# Shaping a minibinder for a bacterial heme-binding protein

The site on this bacterial heme-binding protein poses a mixed chemical problem. Its loops expose aromatic rings, while the neighboring helices carry both positive and negative charges. A binder faces the task of covering greasy surface while compensating polar groups for the water they lose.

Target sequence: MAVEEPKFQVLAQDGGFEVRQYAPLIVAETWVEGDMDAASNKGFRAIADYIFGNNTSPQNQQSSKIAMTAPVTLEPQGQPTKLAMTAPVTVQPAAEAPGWVAAQRWRVQFVMPGQYTLAALPQPNNSAVTLREVPGKTVAVVTYSGFNTDSRIQTETQALLGWMQTRQLVAAGPAQLARYDPPWTLPFWRRNEIQIEIKAAGS

Starting minibinder, 71 residues: ENYEYLNTVVWYKRDISLEEARRLGREMRRRILRELNEQEGGWEFVSFEIFEAEMAGEDWYVVRLVFRRRR

All structures and binding effects described here come from structure prediction, with no laboratory test behind them.

At the start, the binder's helix lies against the target's Phe147 and Phe188. Its first strand runs from the target's Asp150 and Ser151 toward Pro183 and Trp184, and its second strand meets the target's Phe44 and Arg45. Each step makes substitutions in the parent sequence, meaning the best binder design so far, and is judged against it.

## Step 1: A53D+E54D

The binder's Ala53 and Glu54 sit on the second strand, without steady contact with the target. With aspartate at both positions, the modelled interaction gets stronger, and this design becomes the parent sequence.

Asp53 forms a salt bridge with the target's Arg45, and the backbone of Asp54 hydrogen-bonds to the same arginine. Charge pairing is a plausible cause, although the two substitutions are not tested separately.

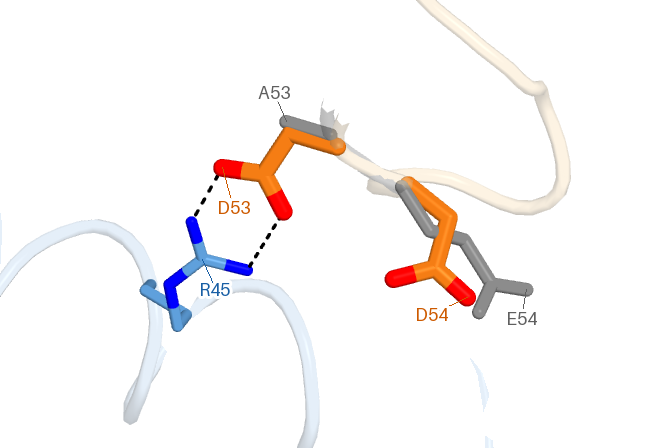
A53D+E54D beside the target's Arg45, with old side chains in gray, new ones in orange and target residues in blue. The close-ups each come from a single predicted structure, whose polar contacts are dashed; only those that persist from model to model count as bonds in the text.

## Step 2: T8W+E40N

Thr8, on the binder's first strand, grazes the target's Pro187. Glu40, on its helix, hydrogen-bonds to the target's Thr149 and the backbone of Arg152. The variant ranks worse and is dropped.

Trp8 lies against the target's Phe147 and Arg190, but Asn40 only brushes Ser151, and the binder's Glu4 loses contacts with the target's Asp150 and Ser151. The lost polar contacts may outweigh the added packing.

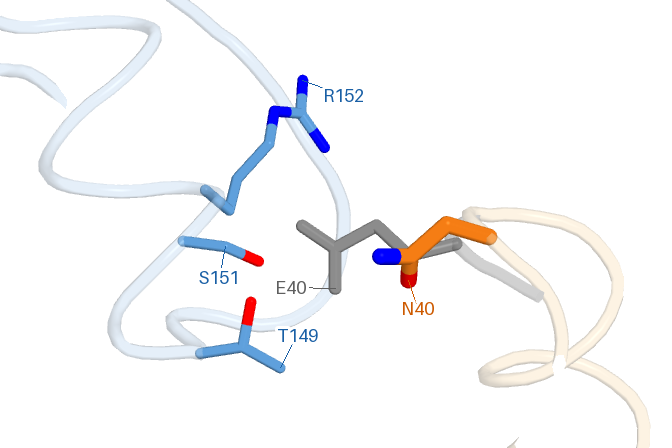
E40N with the target's Thr149, Ser151 and Arg152.

## Step 3: N7S+D53Q

In the parent sequence, first-strand Asn7 rests against the target's Asp37, and Asp53 pairs with the target's Arg45. Replacing both is expected to hurt, so neither change is kept.

Ser7 and Gln53 hardly reach those partners. Neutral glutamine cannot form a salt bridge and serine is shorter than asparagine, so either could contribute.

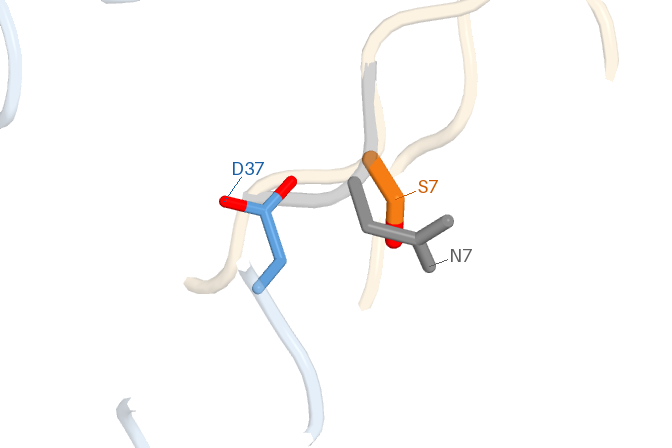
N7S next to the target's Asp37.

## Step 4: N7D+Q39E

Asn7 contacts the target's Asp37. Gln39, on the binder's helix, lies against the target's Phe147 and Arg152, hydrogen-bonding to the arginine and to the phenylalanine's backbone. The pair is inferior by the score, and the parent sequence stands.

Asp7 still touches Asp37. Glu39 gains a salt bridge with Arg152 but loses Phe147. A likely reason is that glutamine's amide can donate a hydrogen bond to a backbone carbonyl, which a carboxylate cannot.

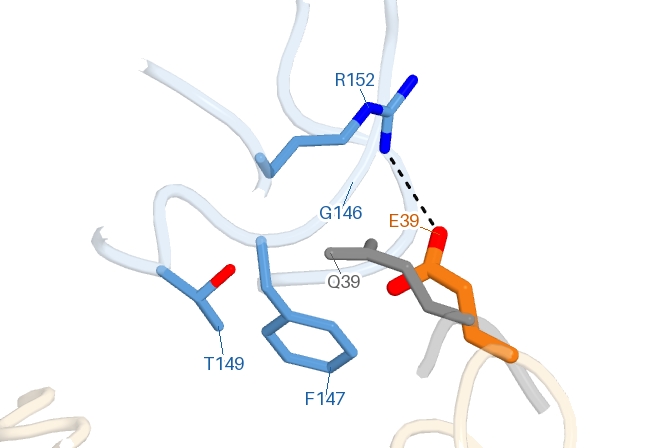
Q39E among the target's Gly146, Phe147, Thr149 and Arg152.

## Step 5: R31Y+D54N

The binder's helical Arg31 leans on the target's Phe188, while Asp54 bonds through its backbone to the target's Arg45. The ranking is essentially unchanged, and the parent sequence is retained.

Tyr31 and Asn54 preserve these contacts. A ring apparently serves as well as arginine's long stem, and a backbone hydrogen bond need not depend on side-chain charge.

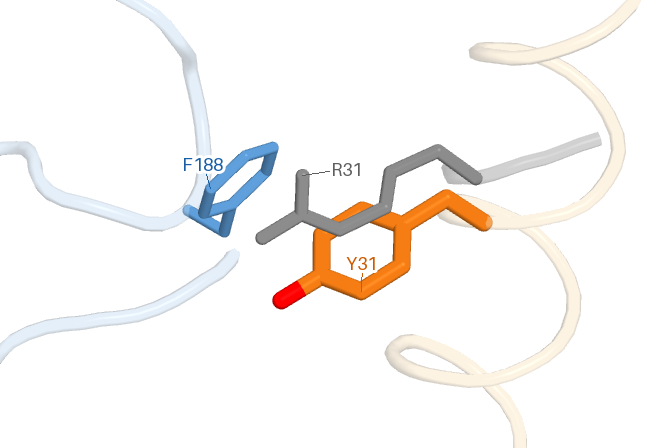
R31Y beside the target's Phe188.

## Step 6: Q39E+D54S

Gln39 links the target's Phe147 and Arg152, and the Asp54 backbone holds the target's Arg45. Here the modelled interaction gets weaker, and the variant is set aside.

Ser54 keeps the backbone bond. Glu39 again trades Phe147 for a salt bridge with Arg152, and the binder's Glu40 loses its hydrogen bonds to the target. Suspicion falls mainly on Glu39: a new salt bridge may not repay the contacts it displaces.

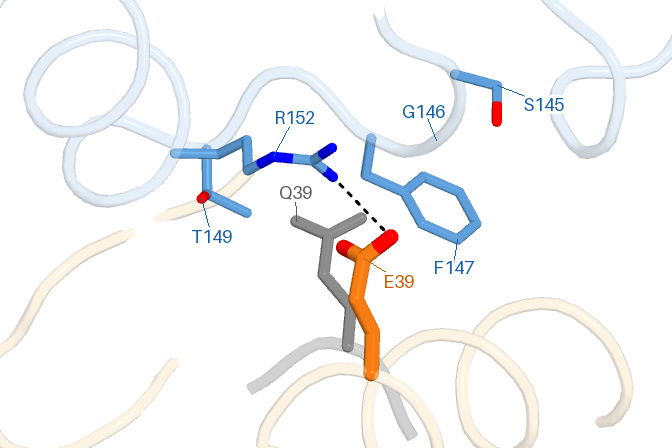
Q39E with the target's Ser145, Gly146, Phe147, Thr149 and Arg152.

## Step 7: W11E+Q39R

Trp11, on the binder's first strand, covers the target's Pro183 and Trp184, while Gln39 engages the target's Phe147 and Arg152. This combination ranks far worse and is discarded.

Glu11 retains only Pro183, Arg39 brings positive charge near Arg152, and the binder shifts on the target. Lost aromatic packing and charge repulsion probably both matter.

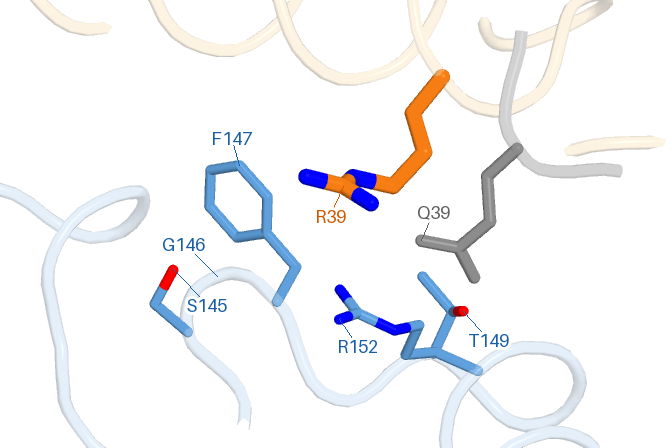
Q39R with the target's Ser145, Gly146, Phe147, Thr149 and Arg152.

## Step 8: L6Y+E38K

The binder's first-strand Leu6 sits against the target's Phe147 and Thr149, whereas its helical Glu38 has no lasting target contact. The result is superior by the score, and both substitutions enter the parent sequence.

Tyr6 keeps leucine's partners and also reaches the target's Asn148, while Lys38 stays off the interface. Broader coverage of the loop is the simplest explanation, though an indirect effect of the charge reversal remains possible.

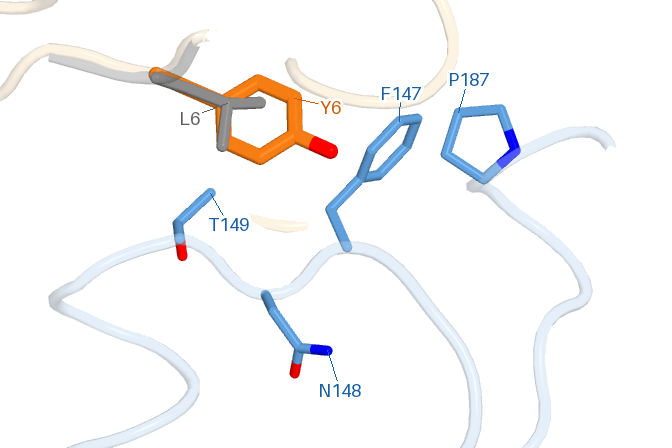
L6Y with the target's Phe147, Asn148, Thr149 and Pro187.

## Step 9: V9H+E35G

Val9, on the binder's first strand, skims the target's Pro183. Glu35, on its helix, rests on the target's Phe147 and Phe188. The variant ranks better and becomes the parent sequence.

His9 makes only glancing contact with the target's Asn41, Pro183 and Arg190, and Gly35 scarcely meets Phe147. These contacts do not explain the gain. Removing a carboxylate from an aromatic patch might help, but that is conjecture.

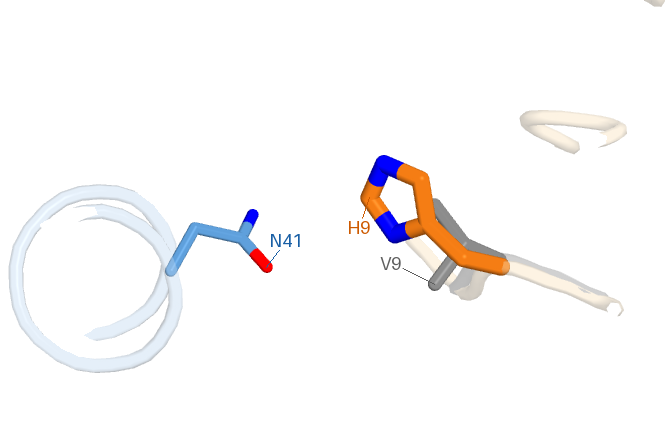
V9H near the target's Asn41.

## Step 10: N7R+H9L

Asn7 now hydrogen-bonds to the target's Asp37, and His9 lightly touches the target's Asn41, Pro183 and Arg190. The modelled interaction stays about level, so the parent sequence remains.

Arg7 only grazes Asp37, forming no salt bridge, and Leu9 brushes Asn41 and Pro183. The Asn7 hydrogen bond seems dispensable, unless the substitutions offset each other.

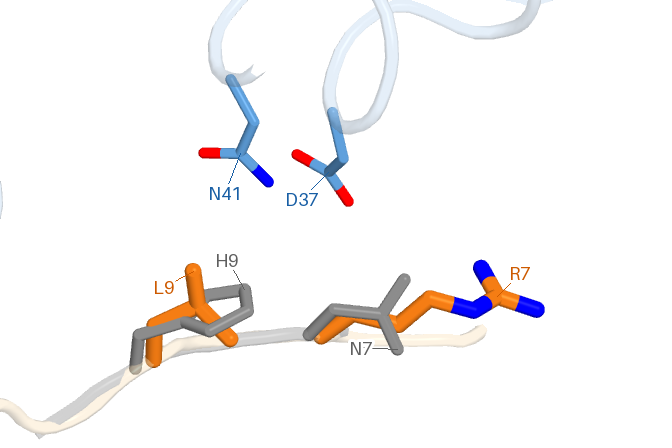
N7R+H9L with the target's Asp37 and Asn41.

## Step 11: Y5S+Q39R

The binder's first-strand Tyr5 has marginal contact with the target's Asp150, and Gln39 bonds to the target's Phe147 and Arg152. These substitutions are expected to hurt and are not carried forward.

Ser5 remains marginal, while Arg39 loses Phe147 and presses against the like-charged Arg152. The salt bridge from the binder's Arg71 to Asp150 also disappears. Both charges at position 39 have now accompanied losses, suggesting that the neutral amide fits better.

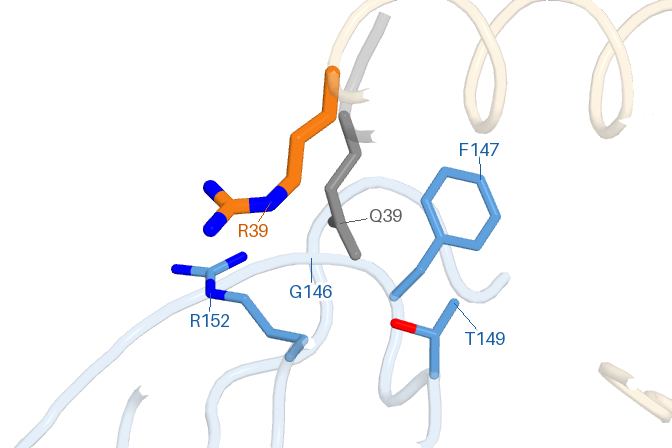
Q39R beside the target's Gly146, Phe147, Thr149 and Arg152.

## Step 12: E4M+E40N

Glu4, on the binder's first strand, hydrogen-bonds to the backbone of the target's Asp150 and Ser151 and to the serine side chain. Glu40 bonds to the target's Thr149 and Arg152 backbone. The modelled interaction gets much weaker, and the parent sequence is kept.

Met4 barely reaches Ser151, Asn40 has no steady contact, and the binder's Arg69 and Arg71 lose their bonds to Ser151 and Asp150. A target helix begins here, and exposed backbone NH groups at a helix start suit carboxylates. That may explain why Glu4 fits despite the nearby negative Asp150.

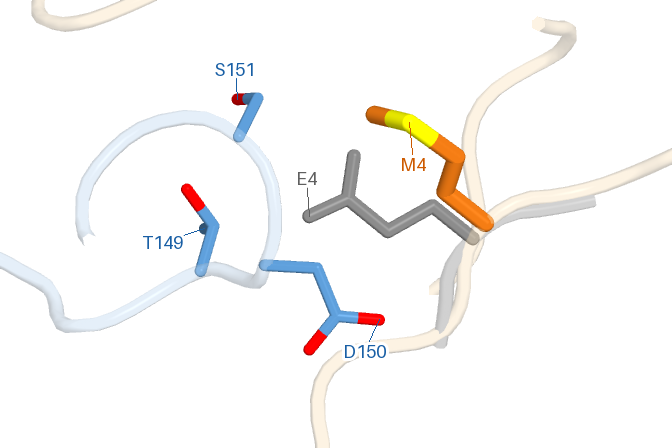
E4M with the target's Thr149, Asp150 and Ser151.

## Step 13: D53Y+M55D

On the binder's second strand, Asp53 pairs with the target's Arg45, and Met55 nestles against the target's Phe44 and Arg45. The variant is far inferior by the score and is rejected.

Tyr53 touches Arg45 without pairing charges, and Asp55 gives up the packing and lands near the target's Asp49. The binder's helix also loses contact with the target's Phe188. Repulsion between the aspartates may compound these losses.

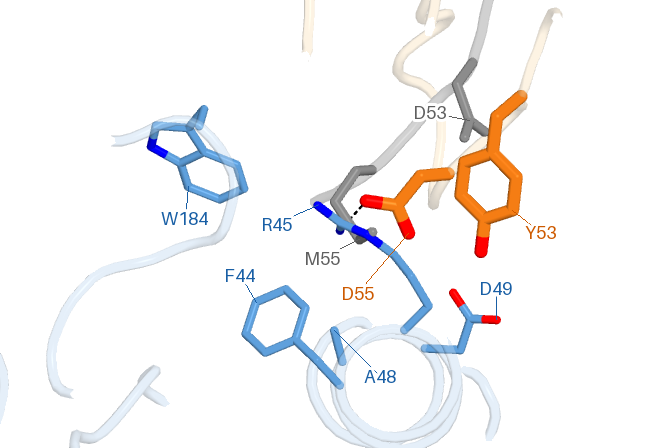
D53Y+M55D with the target's Phe44, Arg45, Ala48, Asp49 and Trp184.

## Step 14: E4Y+L36E

Glu4 caps the target helix at Asp150 and Ser151, and the binder's helical Leu36 lies on the target's Phe147. The design ranks far worse, leaving the parent sequence in place.

Neither Tyr4 nor Glu36 holds a steady contact. The binder shifts, and its Trp11, Met28 and Ile32 leave the target's Trp184, Phe188 and Phe147, respectively. Losing the cap and putting charge at a nonpolar contact are both plausible causes.

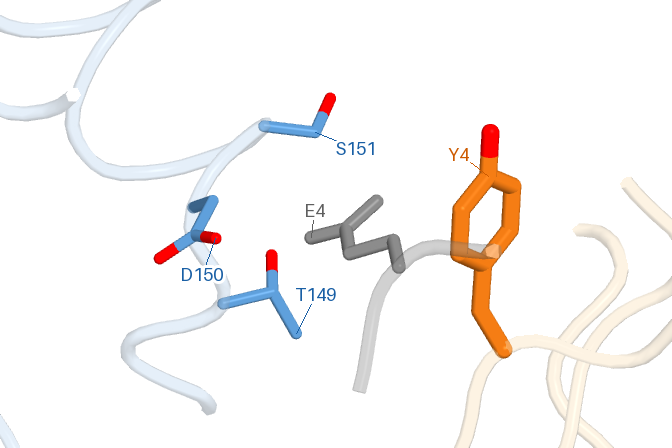
E4Y beside the target's Thr149, Asp150 and Ser151.

## Step 15: H9F+A56R

His9 skirts the target's Asn41, Pro183 and Arg190, while Ala56, in a binder loop, tucks against the target's Phe52 and Trp184. The modelled interaction gets weaker, and neither substitution is adopted.

Phe9 settles against Asn41 and Arg56 keeps alanine's partners, but the binder's Trp60 and Ile32 lose the target's Trp184 and Phe188, respectively. The bulky arginine may crowd Trp60, although Phe9 could also contribute.

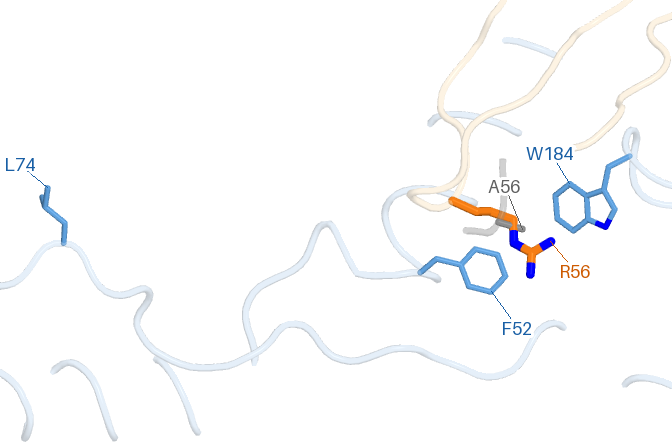
A56R with the target's Phe52, Leu74 and Trp184.

## The final design: L6Y+V9H+E35G+E38K+A53D+E54D

The best design overall comes from step 9 and includes the substitutions of steps 1 and 8. It ranks far better than the start, and its interface is predicted with confidence.

Final sequence: ENYEYYNTHVWYKRDISLEEARRLGREMRRRILRGLNKQEGGWEFVSFEIFEDDMAGEDWYVVRLVFRRRR

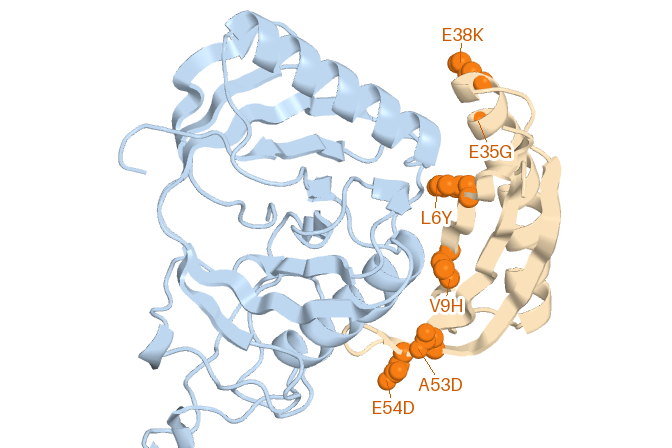
The final complex, with the target in pale blue, the binder in pale orange and side chains that differ from the start as orange spheres.

## What this target wants from a binder

Because substitutions come in pairs, preferences at single positions are inferences. The predictions favor carboxylates at binder positions 4 and 40, facing the target's Thr149 to Arg152, with a neutral glutamine at 39. Across the site, they favor an acid at 53 for the target's Arg45 and a nonpolar side chain such as methionine at 55 for its Phe44.

Over the aromatic loops, they favor the binder's Tyr6, Ile32 and Leu36 on the target's Phe147, and its Trp11, Trp60 and small Ala56 around the target's Trp184. Binder positions 31 and 54 appear more tolerant.

The changes to avoid, according to the predictions, are charge at binder positions 11, 36, 39 and 55, a bulky charged residue at 56, and loss of the glutamates at the start of the target's helix.